Scientist: Which surface of the target, bacterial thioredoxin 1, does this 88-residue minibinder cover?

The target sequence is MAFEPDQTPPTRDELDKTTGTVVVQFGTGWCGYCNRFAPIFERLVKQYPDVQPIWVEDGPGRVLGRTFKVKLWPTLVFLKDGKVVTQLVRPTEAEAAAAFAEITS

The starting binder is SKKYEKIAKEAYKKFKKMIEKAKSLKELRFVGGDAYQFQKEYEEKPNPKYEKEIDKLFEELGNEEDIKKARKIAKKLLKVLKEFVASQ

The two are predicted to dock like this:
């Protein structure tokens, strides 16, 4: 599965007010790293149904990634009750899996 | 610095070959995306002139539907990002 972002990303304020566990993946469909990571992320999302996934397009003119200082793709931002718990840049499968497991424990 | 000049030169050679071999808009855009990420990875000193030109060319590559025009945009993008990385 390729990286397929939501048409309308949340605002930072909307994310800060969420409850529960959320993971945001920043990237773009033109990014080789993002497309190689897509099947890994898909498997993890299915394995952890209590974590709400959000796919956000990043790039020139995209504001949400700036609020998390996203520079490289893919970047995963894990939030619990609106607060950032961890942020992973180009994670391995093991690193991503550990973050999913930790935020749900 | 001479470290960054070497890094830029080697990456440029790699990306230039990939652009020359690309046979579709999809392949050209993937090279553009990887090159865009490369310059973000090595950016330590911001320079708005380079950053604006790189962002503009990256967006143009994503929007261009003519493969000949897209290849020209990708080549120009590579030249600008090579200069920016070399200047770090």

Colleague: It covers a patch made mostly of loops, including the target's W30, P60, K71, L72, W73 and R90, along with helical G32, Y33 and N35. The binder meets it mainly through its second and third helices. All structures and binding outcomes here are computed predictions, not measurements.

Scientist: Would F58S in the binder likely compromise its hold on the target?

Colleague: Yes, the predicted hold weakens. F58, in helix 3, rests against the target's P60 and W73. Serine keeps no steady contact, probably being too small, and the binder's E59 also loses touch with P60.

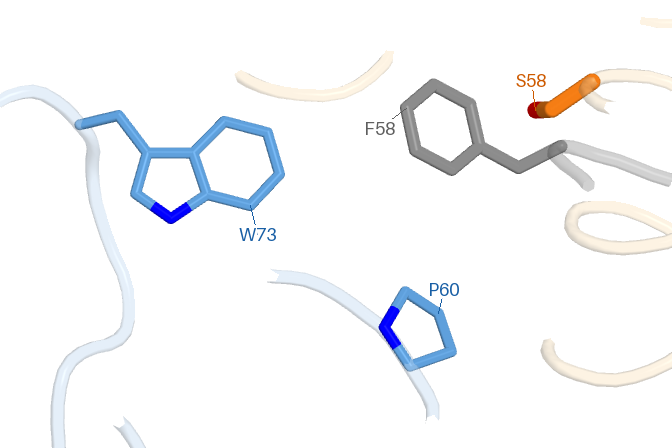
F58S near target P60 and W73, with the old side chain gray, the new one orange and target residues blue. Dashes in these pictures mark polar contacts in a single prediction; the text goes by what most predictions agree on, which may be fewer bonds.

Scientist: Is it true that D55Y would leave binding unaffected?

Colleague: No, predicted binding drops. Tyrosine touches the target's P60 as aspartate does, but farther along helix 3, F58 and E59 lose their contacts. The bulky ring may displace them.

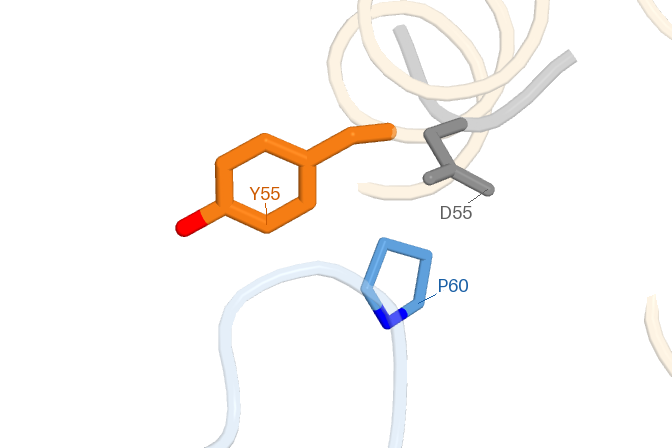
D55Y beside target P60.

Scientist: Does E41V reduce the binder's affinity?

Colleague: Yes, computed affinity falls sharply. E41, in helix 2, lies against the target's L72 and forms a salt bridge with its R90. With valine, the binder cannot be placed reliably, perhaps because that charge pair is gone.

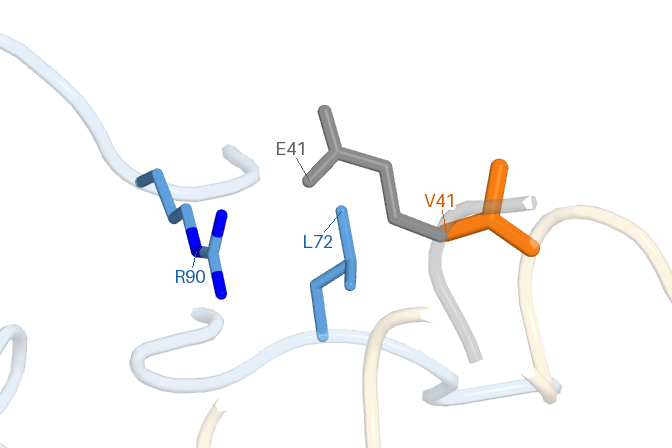
E41V with target L72 and R90.

Scientist: Would G62M likely loosen the binder's hold?

Colleague: Unlikely; the modelled hold tightens. Glycine in helix 3 only grazes the target's W30, whereas methionine settles against it. Covering that ring with a flexible, nonpolar chain seems to outweigh a lost contact between binder F58 and target W73. This becomes the best design so far, and the next mutant builds on it.

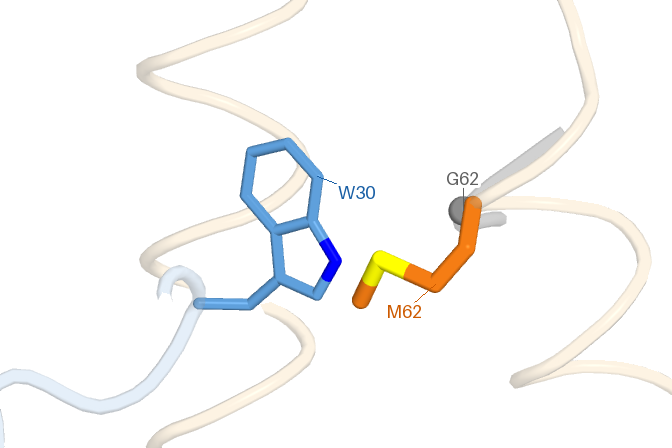
G62M beside target W30.

Scientist: Would E43W leave binding unaffected?

Colleague: No, predicted binding drops steeply. This binder loop position keeps its backbone hydrogen bond to the target's K71, and tryptophan adds packing against that lysine. The contacts don't explain the loss.

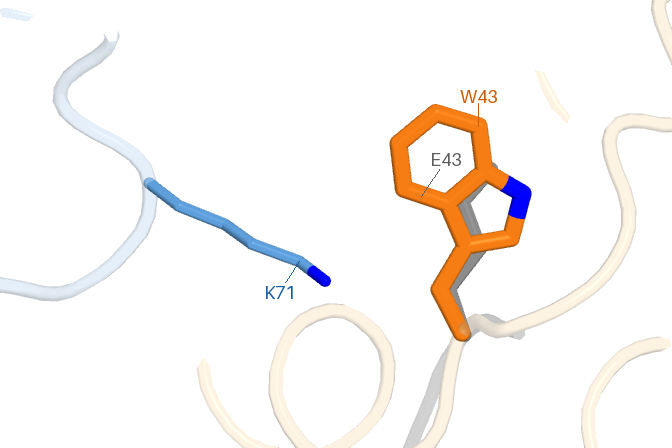
E43W beside target K71.

Scientist: Does K40R lower affinity?

Colleague: Yes, expected affinity is far lower. K40, in helix 2, leans on the target's K71 and hydrogen-bonds to it through its own backbone. Arginine still touches K71 but bonds to the backbone of target V70 instead. The binder also loses D34's bond to target G32, Q37's contact with target L72 and E41's salt bridge, suggesting that the larger side chain shifts the helix.

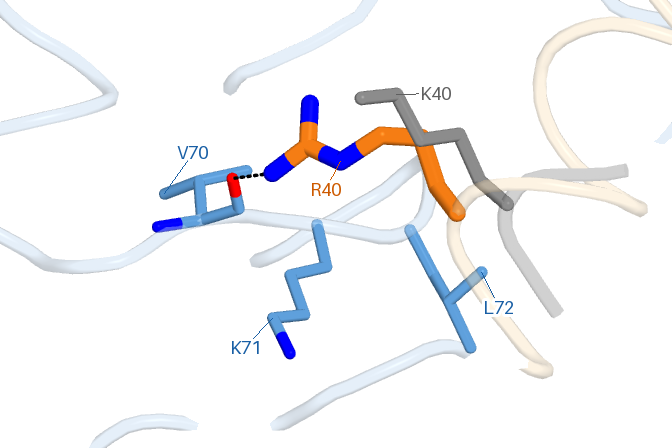
K40R with target V70, K71 and L72.

Scientist: Is D34A likely to compromise the hold?

Colleague: Yes, severely, according to the prediction. D34, in helix 2, hydrogen-bonds to the backbone of the target's G32. Alanine's side chain cannot, and no dependable binding arrangement emerges, so that bond may be an anchor.

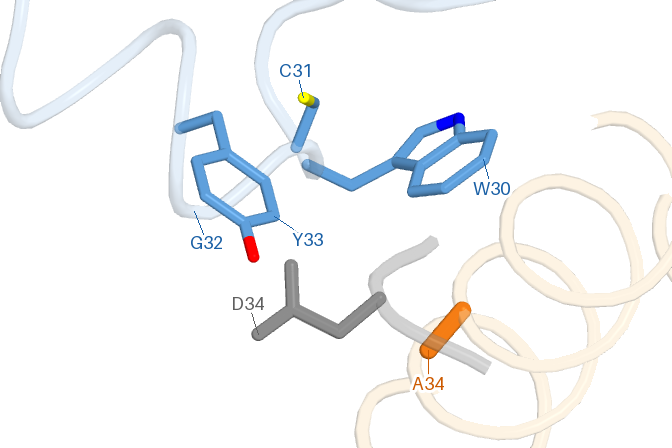
D34A with target W30, C31, G32 and Y33.

Scientist: Is it true that R29H would make no difference to binding?

Colleague: No, computed binding declines. Both residues reach from helix 2 to the target's W30, so the contacts give no clear reason. Arginine's long, positively charged side chain may suit the aromatic face better.

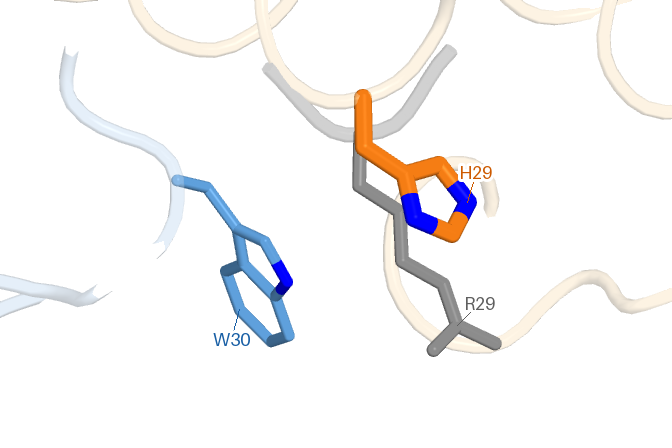
R29H beside target W30.

Scientist: Does G33D reduce affinity?

Colleague: Yes, modelled affinity decreases. Glycine in helix 2 just brushes the target's W30, while aspartate hydrogen-bonds to its T28 and presses against its W30, C31 and W73. However, the binder's D34 and E43 lose their hydrogen bonds, and its Q37 leaves target L72. Glycine probably lets the helix sit close enough to keep them.

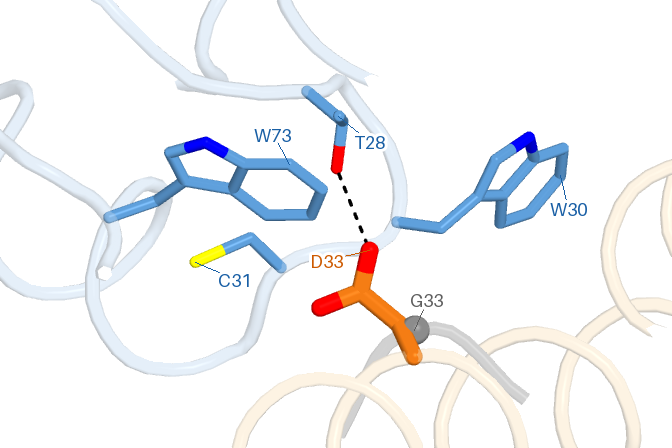
G33D with target T28, W30, C31 and W73.

Scientist: Would Y36W likely weaken the hold?

Colleague: Yes, the predicted hold is much weaker. Y36, in helix 2, nestles against the target's P60 and W73. With tryptophan the binder's placement becomes uncertain, possibly because the double ring is too large there.

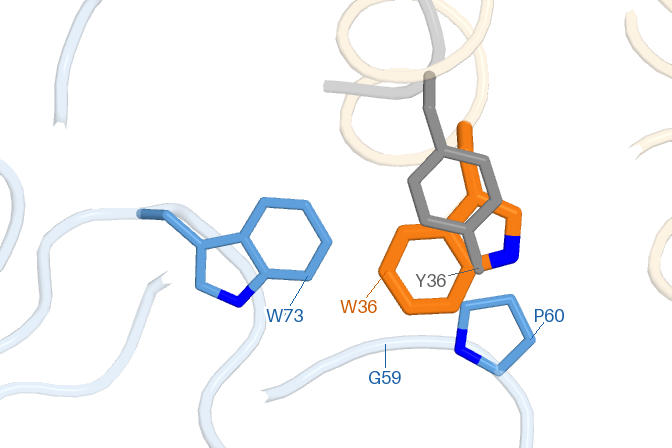
Y36W with target G59, P60 and W73.

Scientist: Would binding stay the same with D34P?

Colleague: No, it is expected to fall greatly, and no trustworthy complex emerges. Like alanine, proline cannot replace aspartate's bond to the target's G32 backbone. It may also distort helix 2.

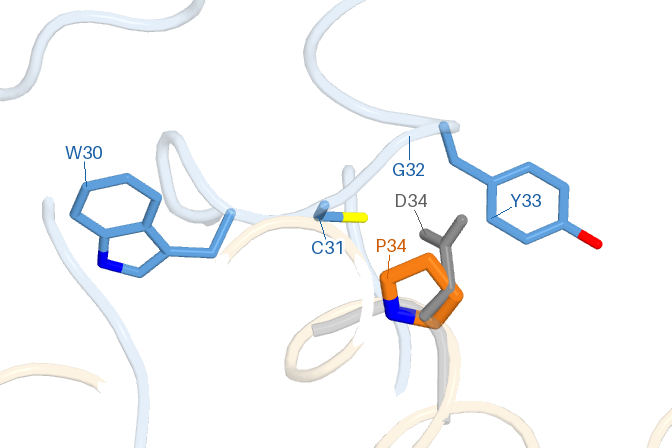
D34P laid onto the earlier design's pose, with target W30, C31, G32 and Y33.

Scientist: Does E41D cost the binder affinity?

Colleague: Yes, predicted affinity decreases. Aspartate keeps both the contact with target L72 and the salt bridge to target R90. Its shorter reach may make their geometry less favorable.

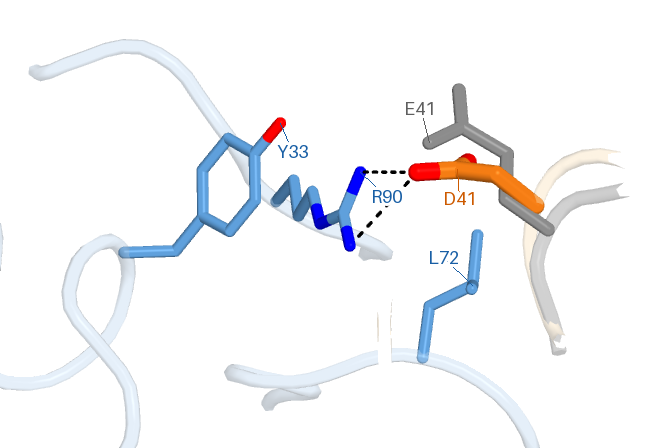
E41D with target Y33, L72 and R90.

Scientist: Would Y36I likely compromise the hold?

Colleague: Yes, the modelled hold suffers badly. Tyrosine's fit against target P60 and W73 gives way to an uncertain placement. Since tryptophan also fares poorly, the site seems to need tyrosine's shape more than general hydrophobicity.

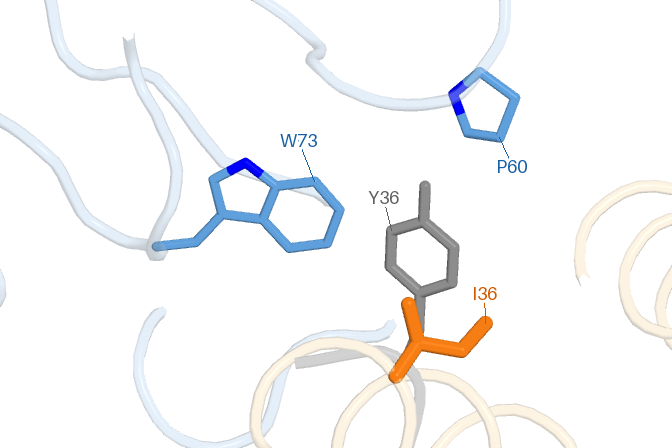
Y36I with target P60 and W73.

Scientist: Is it true that R29W would leave binding unchanged?

Colleague: No, computed binding plunges. Arginine lies against the target's W30, but the mutant has no convincing bound position. Histidine loses ground too, so an aromatic ring seems a poor replacement for arginine's flexibility or charge.

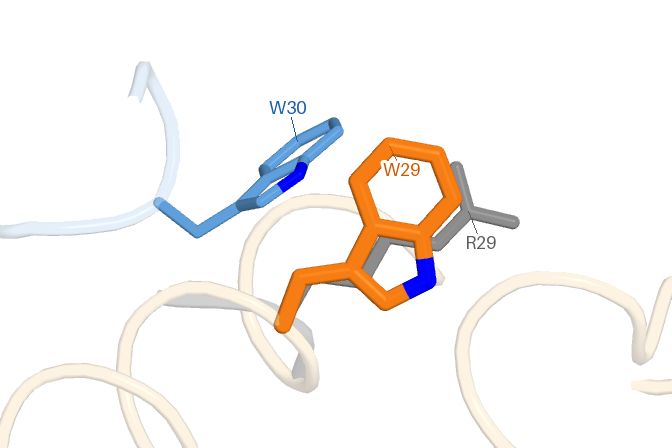
R29W laid onto the earlier design's pose, beside target W30.

Scientist: Does E41R reduce affinity?

Colleague: Yes, predicted affinity falls heavily. Glutamate's contacts with target L72 and R90 give way to an unreliable fit, plausibly because arginine repels R90. Among the replacements here, only aspartate keeps the negative charge, and it does the least harm.

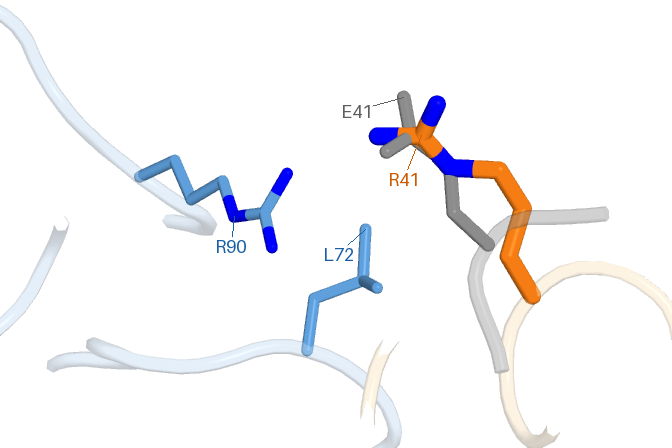
E41R with target L72 and R90.

Scientist: Is E59L likely to loosen the hold?

Colleague: Unlikely; the hold is predicted to tighten. Both residues meet the target's P60 from helix 3, but nonpolar leucine probably suits the proline ring better than a charged group does. E59L joins G62M in the best design so far.

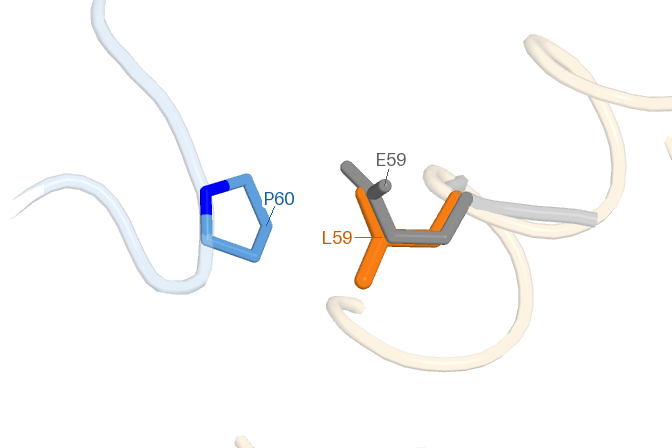
E59L beside target P60.

Scientist: Would F30V leave binding unaffected?

Colleague: No, modelled binding rises. The binder's F30, in helix 2, touches the target's W30 and N35, while valine touches only W30. The smaller side chain may let the helix seat more comfortably. F30V is added to the best design so far.

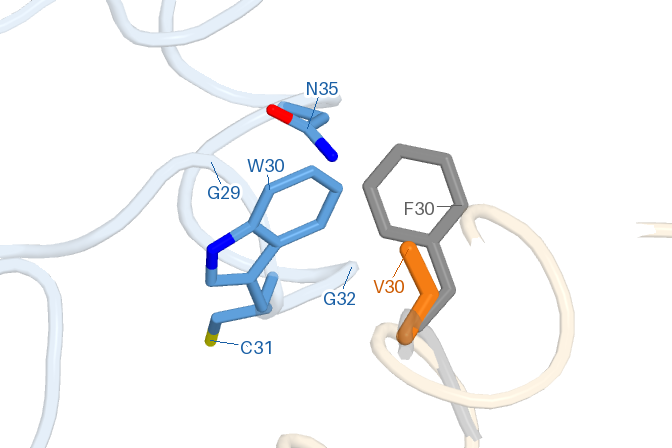
F30V with target G29, W30, C31, G32 and N35.

Scientist: Does Q37E lower affinity?

Colleague: Yes, computed affinity decreases. Q37, in helix 2, hydrogen-bonds to the target's R90 and the backbone of its K71 and W73, and rests on its L72 and W73. Glutamate keeps the W73 contacts and forms a salt bridge with R90, but loses K71 and L72. Glutamine's amide can donate a hydrogen bond, which may matter more here than charge.

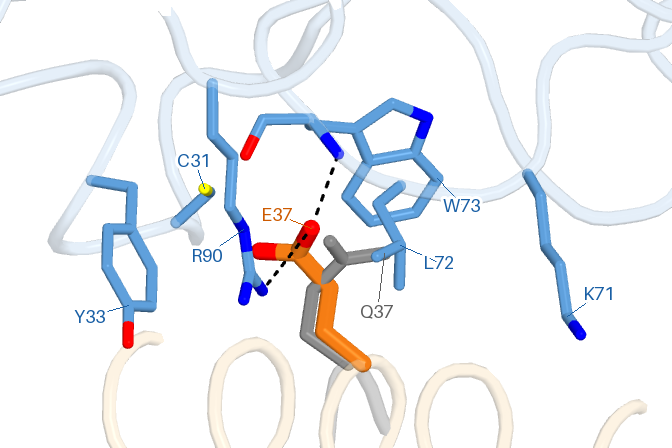
Q37E with target C31, Y33, K71, L72, W73 and R90.

Scientist: Which design comes out best overall?

Colleague: The one carrying F30V+E59L+G62M. It is predicted to bind far better than the start, with a confidently modelled interface in which the binder's K26 also meets target W30.

Its sequence is SKKYEKIAKEAYKKFKKMIEKAKSLKELRVVGGDAYQFQKEYEEKPNPKYEKEIDKLFLELMNEEDIKKARKIAKKLLKVLKEFVASQ

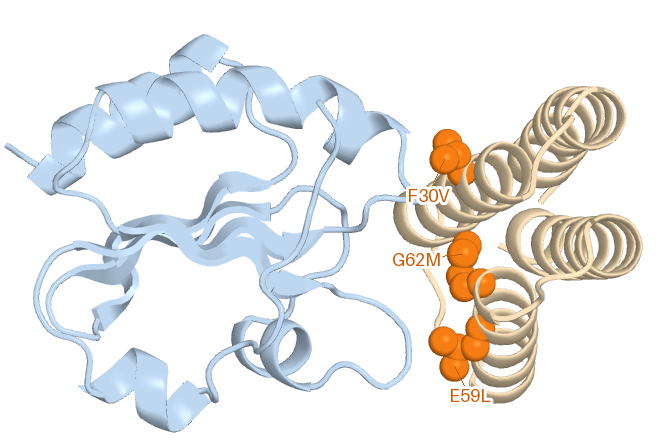
The final complex, with the target pale blue, the binder pale orange and the side chains of F30V+E59L+G62M as orange spheres.

Scientist: So what does this target want from a binder?

Colleague: The predictions favor covering its exposed rings with side chains of the right size. Target W30 takes the binder's K26 and R29, a compact valine at 30 and methionine at 62. Target P60 takes the binder's Y36, D55, F58 and a nonpolar leucine at 59, with Y36 also covering target W73.

They also favor precise polar partners on helix 2: aspartate at 34 for the target's G32 backbone, glutamine at 37 for its K71 and W73 backbone, lysine at 40 for its K71, and glutamate at 41 for its R90.

On the binder, they argue against removing or reversing the charge at 41, replacing D34 or Y36, shrinking F58 to serine, putting aspartate in place of G33, or adding aromatic rings at 29, 43 or 55. Even conservative substitutions at 37, 40 and 41 weaken predicted binding, so reach and hydrogen-bonding pattern appear to matter alongside charge.